# Editing a nanobody against the bacterial UPF0235 protein DRG63_11720

Target, UPF0235 protein DRG63_11720: MGEGKHREAKIRVKVIPGASKNQIVGLEDGLVRIKIAAPPVKGKANKTLRDYLAKRLRVKKGDIEITSGEHSRVKTVSITGMDEEEVIQVMLRAISAQNKSIS

Starting nanobody: QVQLQESGGGLVQAGGSLRLSCAASGRTFNSPVDGWFRQAPGKEREFVAAISYRKGSTNYADSVKGRFTISRDNAKNTVYLQMNSLKPEDTAVYYCAAVPRGPGGGLEAYWGQGTQVTVSS

Predicted starting complex, target first:
């Protein structure tokens, strides 16, 4: 009865700290590349990453968990309440907001 | 490698219809999401529509809801965008996108070359 509530997705992200704004910039090399507007100080970039992803995915902050790579720029992030295809749709849509000419 | 080729663009009067196709080569059936985007001159590229492979779930930009329909023919490895009730503001280069899985299971976005749609008033 609550099977849909237990959906979970995992993505691998590469965090680029110290950016001027939070921004999903690409799906490359198996990673979602994300600029984070936080200094490369332990904990601040991770908090900003979770807050940003929760907002973009429209889930609670508690639904976002960094399951590996907490101290690394490359992290595994678990999202509760969404399947992988839903997460990918959001990621792809976010990239287009920065237009093709990002290159 | 994955190559995407759009077709079906052209010149059409306002109120008319067009159907865009995006044929993929080298793509496997494990591309979980396909989409359409567009870019008008002097503007940023914007999302138009996406469709998921397994569920067939669709998502549309507000500006096209009720007028555009994305669909997928898995046997032909082709994604379609049916565009009805076209308006001059729909004038843009339309791009298809796919997110196939790479060898390690990771995701990478691929884009087509684009097809021009021009809607005259």
């Amino acid at each position: 009865m609550g099977e849909g509530k237990h959906r979970e997705a995992k993505i691998r992200v590469k965090v680029i700290p110290g950016a001027s704004k939070n921004q999903i910039v690409g799906l490359e090399d198996g990673l979602v590349r994300i600029k984070i507007a936080a200094p490369p100080v332990k904990g601040k970039a991770n908090k900003t990453l979770r807050d940003y992803l929760a907002k973009r995915l429209r889930v609670k902050k508690g639904d976002i968990e960094i399951t590996s790579g907490e101290h690394s720029r490359v992290k595994t992030v678990s999202i509760t309440g969404m399947d992988e295809e839903e997460v990918i749709q959001v990621m792809l849509r976010a990239i287009s907001a920065q237009n093709k000419s990002i290159s | 490698q994955v190559q995407l080729q759009e077709s079906g663009g052209g010149l059409v009067q306002a109120g008319g219809s067009l159907r865009l196709s995006c044929a993929a080569s080298g793509r496997t059936f494990n591309s979980p999401v396909d989409g359409w985007f567009r870019q008008a001159p002097g503007k940023e590229r914007e999302f138009v529509a996406a469709i998921s492979y397994r569920k067939g779930s669709t998502n549309y930009a507000d500006s096209v809801k009720g007028r555009f329909t994305i669909s997928r023919d898995n046997a032909k490895n082709t994604v379609y965008l049916q565009m009805n009730s076209l308006k001059p503001e729909d004038t843009a280069v339309y791009y298809c996108a796919a997110v196939p899985r790479g060898p390690g299971g990771g995701l990478e976005a691929y884009w087509g070359q684009g097809t021009q749609v021009t809607v005259s008033s």

The site centres on a target helix that offers acidic Glu84 and Glu85, hydrophobic Ile88 and Leu92, polar Gln89 and basic Arg93, with Leu27 on a nearby strand. The binder meets it with its three variable loops (CDR1 to CDR3) and framework residues Phe37 and Phe47.

Residues are numbered sequentially along each chain, not by an antibody scheme, and every edit is in the binder. All structures and outcomes are computed, not measured. Each mutant is compared with the baseline, the best design so far.

## V33T+S57L+G106E+L107E

Is binding lost with these edits?

Result: Yes, predicted binding declines sharply. In the baseline, binder Val33 and Leu107 both rest against target Ile88. The mutant cannot be placed reliably, but polar and charged replacements plausibly suit that hydrophobic spot poorly.

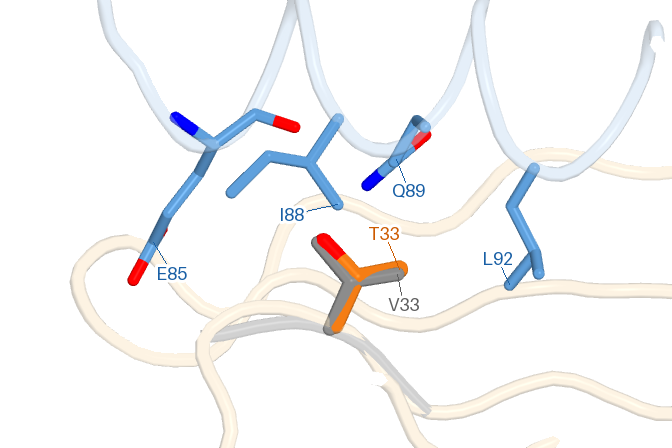
V33T overlaid on the baseline pose near target Glu85, Ile88, Gln89 and Leu92, with the old side chain gray, the new one orange and target residues blue. Here and below, any dashes link polar atoms that lie close in one sampled model; the text counts only contacts that most of the models share.

## P32N+R54N+L107H+E108Y

What happens to binding in this mutant?

Result: It is predicted to fall steeply. The edits replace binder Pro32, Arg54 and Leu107, which between them cover target Glu85 and Ile88. No dependable model of the complex emerges, so the cause stays open.

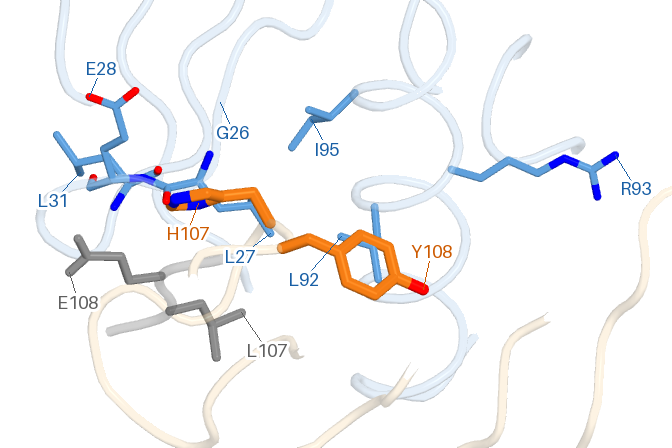
L107H+E108Y overlaid on the baseline pose, with target Leu27, Glu28, Leu31 and Leu92.

## S52G+L107H

Is the interaction likely to be reinforced by this pair?

Result: Yes, it is predicted to be reinforced, and both edits enter the baseline. In CDR3, His107 keeps leucine's contact with target Ile88 and adds hydrogen bonds to target Glu84 and, backbone to backbone, Gly30. Histidine's ring can both pack and bond, which may suit this partly polar spot.

In CDR2, Gly52 gives up serine's hydrogen bond to target Glu85, but the backbones of binder Tyr53 and Lys55 now bond to that residue. Either edit could drive the gain.

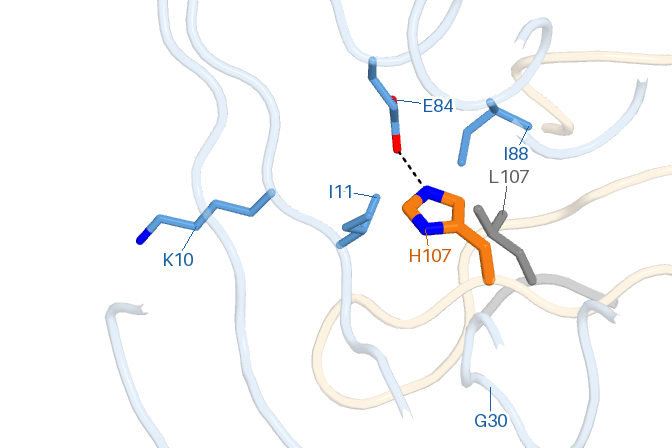
L107H beside target Gly30, Glu84 and Ile88.

## G35N+E108L

Is binding lost with these two edits?

Result: Yes, computed binding declines greatly. Leucine cannot reproduce the hydrogen bond from binder Glu108 to the target's Gly30 backbone, and asparagine may crowd binder position 35, near target Leu92. Both are inferences, since the mutant's placement is uncertain.

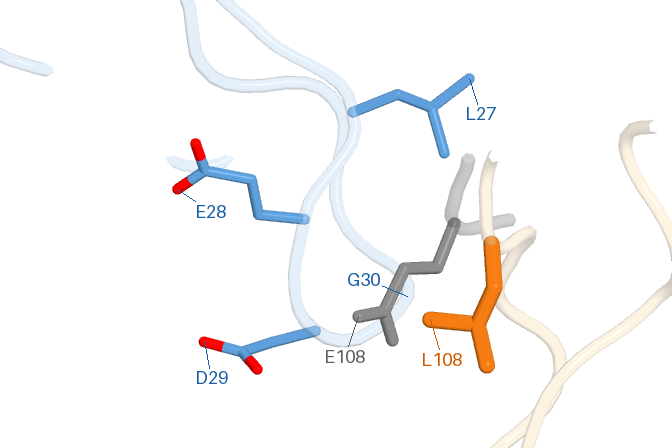
E108L with target Leu27, Glu28, Asp29 and Gly30.

## Y53N+E108R

How does binding respond to this pair?

Result: It is expected to go down. Binder Asn53 retains the backbone bond to target Glu85. Binder Arg108 removes a like-charge pairing with target Asp29, yet hardly reaches that loop and loses the bond to its Gly30. That bond and the surrounding packing may matter more than matching charges.

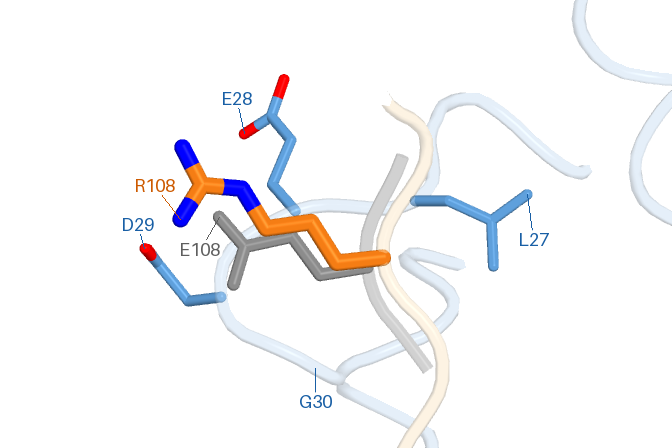
E108R near target Glu28, Asp29 and Gly30.

## Y53F+N59K

Are these edits likely to reinforce the interaction?

Result: No, it is predicted to be badly undermined, with no trustworthy bound arrangement. In the baseline, CDR2's Asn59 hydrogen-bonds to target Arg93, so lysine may bring two positive charges together. Removing the hydroxyl from binder Tyr53 could also contribute.

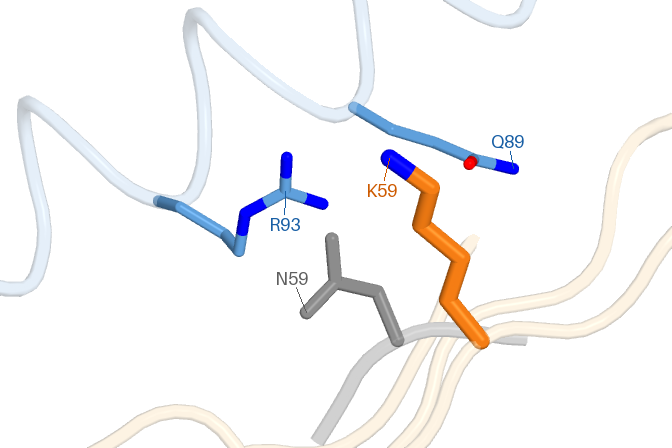
N59K beside target Gln89 and Arg93.

## G35N+R101L

Is binding lost in this mutant?

Result: Yes, predicted binding drops far below the baseline. CDR3's Arg101 forms a salt bridge with target Glu84, which leucine cannot make. The mutant has no reliable placement, however, and G35N may share the blame.

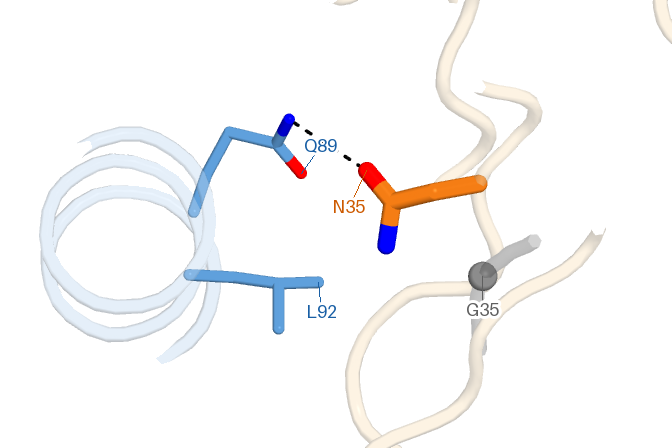
G35N with target Gln89 and Leu92.

## G52V+G106F

What happens to binding when these two glycines are replaced?

Result: It goes down sharply in the prediction. Binder Val52 presses against target Glu85 and Gln89, and binder Phe106 against target Gly30. Despite this packing and a new salt bridge elsewhere, binder Tyr53 and Arg54 lose their backbone bonds to target Glu85. Branched valine may push CDR2 out of position.

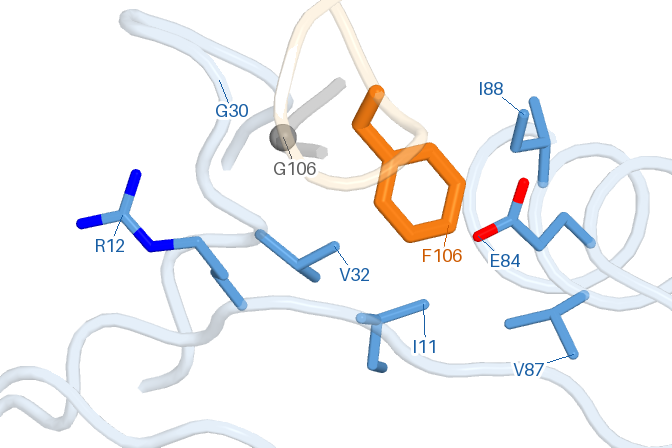
G106F among target Ile11, Arg12, Gly30 and Glu84.

## G35E+G52A+R54Y+R101Y

Is this combination likely to strengthen the interaction?

Result: No, it is computed to be much weaker. Tyrosine lacks the charge that pairs binder Arg101 with target Glu84, and two binder glycines near the helix gain side chains. Without a credible complex, these effects cannot be separated.

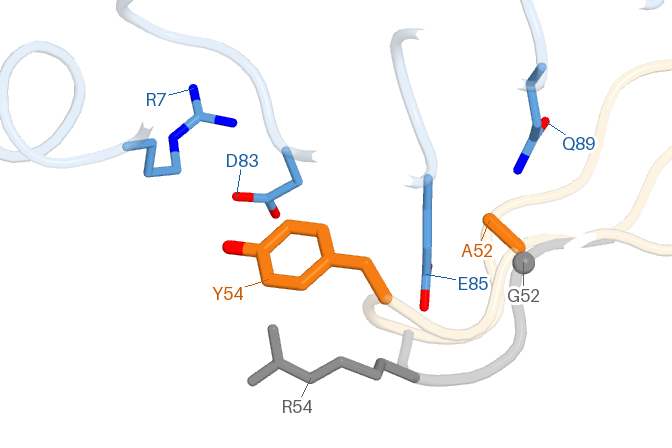
R54Y+G52A overlaid on the baseline pose near target Asp83, Glu85 and Gln89.

## S57Y+H107A

Is binding lost with this pair?

Result: Yes, modelled binding declines. Binder Ala107 keeps the backbone bond to target Gly30 but loses histidine's hold on target Glu84 and Ile88. Binder Tyr57 gains contact with target Glu86 while giving up serine's side-chain bond to target Gln89. The lost side-chain contacts probably outweigh the additions.

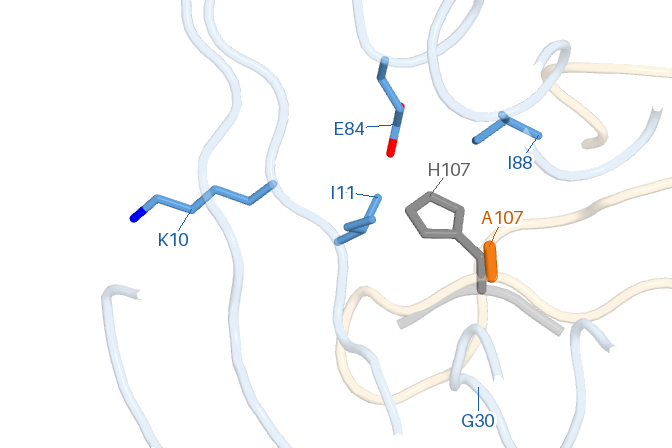
H107A beside target Gly30, Glu84 and Ile88.

## P32N+G35I+I51L+N59E

What becomes of binding with these edits?

Result: It is predicted to fall a long way. Binder Glu59 forms a salt bridge with target Arg93, and binder Ile35 meets target Leu92. However, binder Asn32 loses proline's packing against target Glu84, and hydrogen bonds to target Glu85, Gln89 and Ser96 disappear. Attractive local contacts seem to come at the expense of the wider fit.

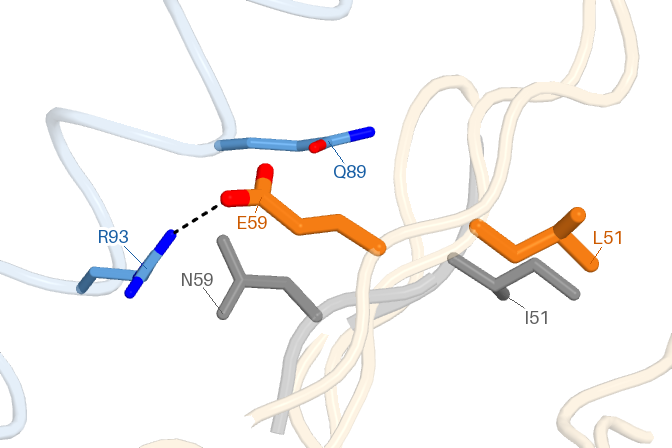
N59E+I51L with target Gln89 and Arg93.

## R54S+G102L+G105A+G106R

Is the interaction likely to be reinforced in this mutant?

Result: Yes, it is expected to be reinforced, and all four edits join the baseline. Binder Ser54 adds a side-chain hydrogen bond to target Glu85. In CDR3, Ala105 lies against target Lys10 and Ile11 and pairs its backbone with target Arg12. Binder Arg106 leans on target Arg12 and Gly30, while binder Leu102 makes little contact. Extending the interface onto this strand plausibly helps, though no edit is tested alone.

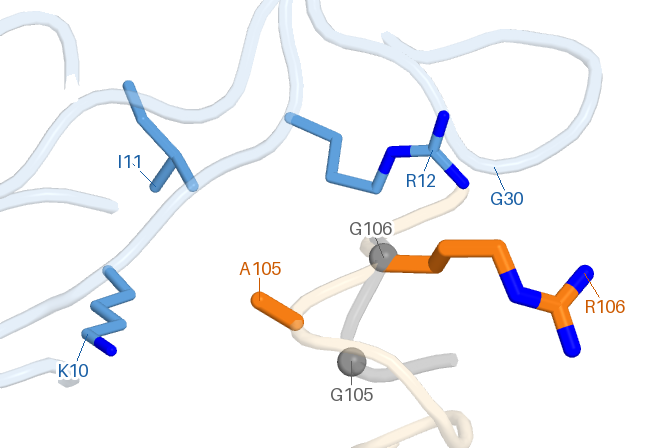
G106R+G105A with target Lys10, Ile11, Arg12 and Gly30.

## Y53N+S54R+S57Y+E108A

Is binding lost with this combination?

Result: Yes, predicted binding declines. Binder positions 53 and 54 each lose a hydrogen bond to target Glu85, and binder Ala108 loses the one to target Gly30. New contacts from binder Tyr57 to target Glu85 and Glu86 apparently do not compensate.

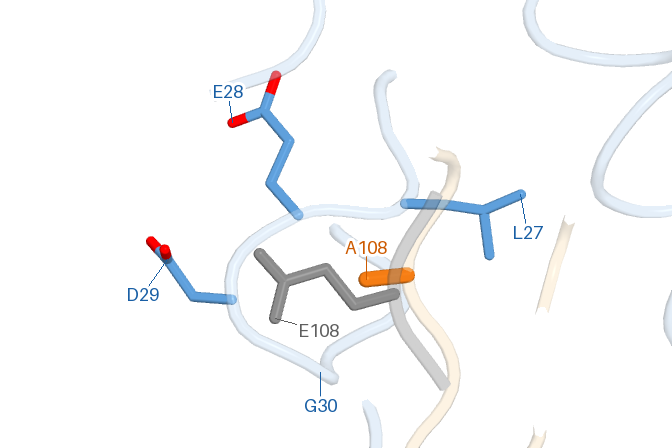
E108A near target Leu27, Glu28, Asp29 and Gly30.

## P32A+K55T+P100L+A109L

What happens to binding with this set?

Result: It is predicted to go up, and this mutant becomes the baseline. Binder Thr55 gives up lysine's salt bridge with target Asp83, but removes a positive charge near target Arg7 and bonds to target Glu85 through both backbone and hydroxyl. Binder Leu109 trades a backbone bond to target Leu27 for hydrophobic packing against target Leu27 and Leu92.

These two edits are the likeliest contributors, since binder Ala32 only grazes the target and binder Leu100 makes no lasting contact.

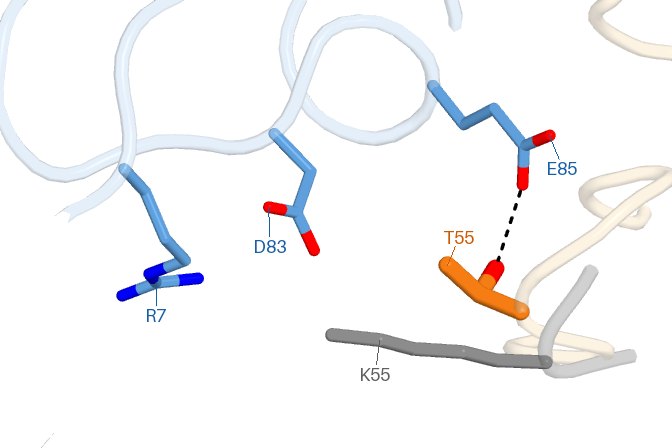
K55T beside target Arg7, Asp83 and Glu85.

## A32G+Y53L+E108W+L109F

Are these edits likely to strengthen the interaction?

Result: No, the modelled interaction is undermined. Binder Gly32 and Leu53 make backbone bonds to target Glu85, and binder Phe109 extends its packing to target Ile102. Binder Trp108 lies against target Asp29 and Gly30 without glutamate's hydrogen bond, and binder Arg101 loses a salt bridge to target Glu85. These polar losses may explain the decline.

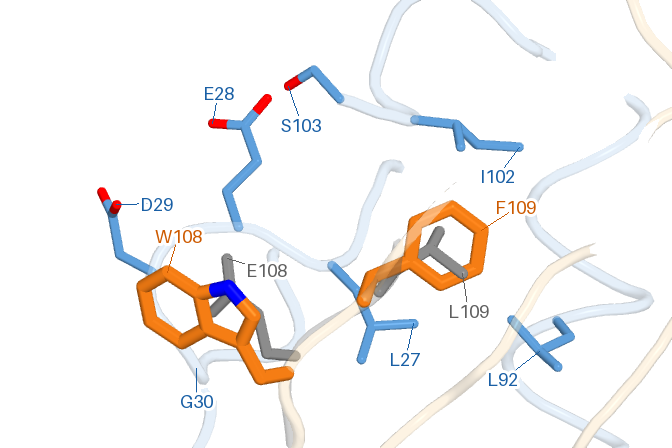
L109F+E108W with target Leu27, Asp29, Gly30, Leu92 and Ile102.

## V33P+Y53N+G104D+L109Y

Is binding lost with this set?

Result: Yes, computed binding declines. Binder Pro33 loses valine's contact with target Leu92, while binder Tyr109 adds one with target Ile95. Binder Asn53 keeps its backbone bond, and binder Asp104 stays at the fringe. These small shifts do not clearly explain the outcome.

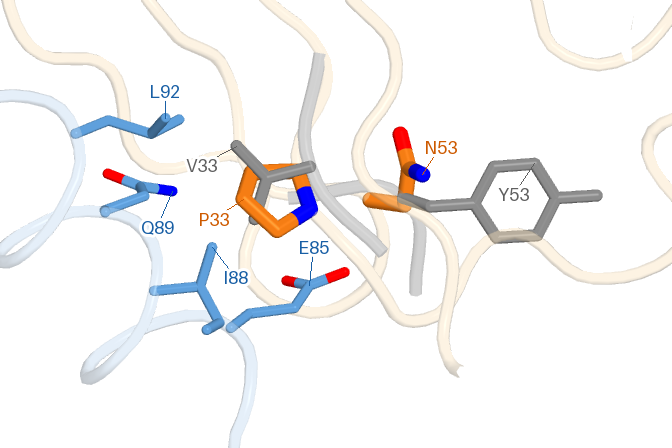
V33P+Y53N with target Glu85, Ile88, Gln89 and Leu92.

## The design carried forward

The best design combines S52G+L107H, R54S+G102L+G105A+G106R and P32A+K55T+P100L+A109L. It is predicted to bind far better than the start, with a confidently modelled interface.

Final nanobody: QVQLQESGGGLVQAGGSLRLSCAASGRTFNSAVDGWFRQAPGKEREFVAAIGYSTGSTNYADSVKGRFTISRDNAKNTVYLQMNSLKPEDTAVYYCAAVLRLPGARHELYWGQGTQVTVSS

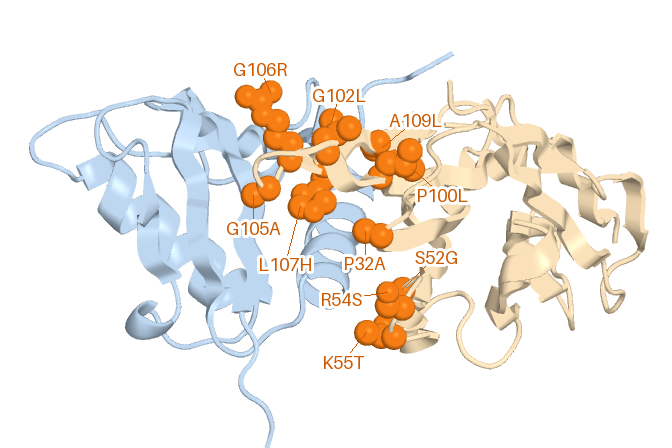
The final complex, with the target pale blue, the binder pale orange and side chains that differ from the start as orange spheres.

## What this target wants

The predictions favor hydrophobic binder residues at 33, 37, 99 and 109 over target Leu27, Ile88 and Leu92. In CDR2 they favor Gly52 and small hydroxyl side chains at 54, 55 and 57, which bond to target Glu85 and Gln89, plus Asn59 facing target Arg93. In CDR3 they favor Arg101 and His107 at target Glu84, Ala105 and Arg106 along the strand bearing target Arg12, and Glu108 bonded to target Gly30.

Every mutant replacing binder Val33, Gly35, Tyr53, Asn59, Arg101 or Glu108 is predicted to bind worse, although each carries other edits too. The predictions also argue against adding bulk at the cost of existing hydrogen bonds.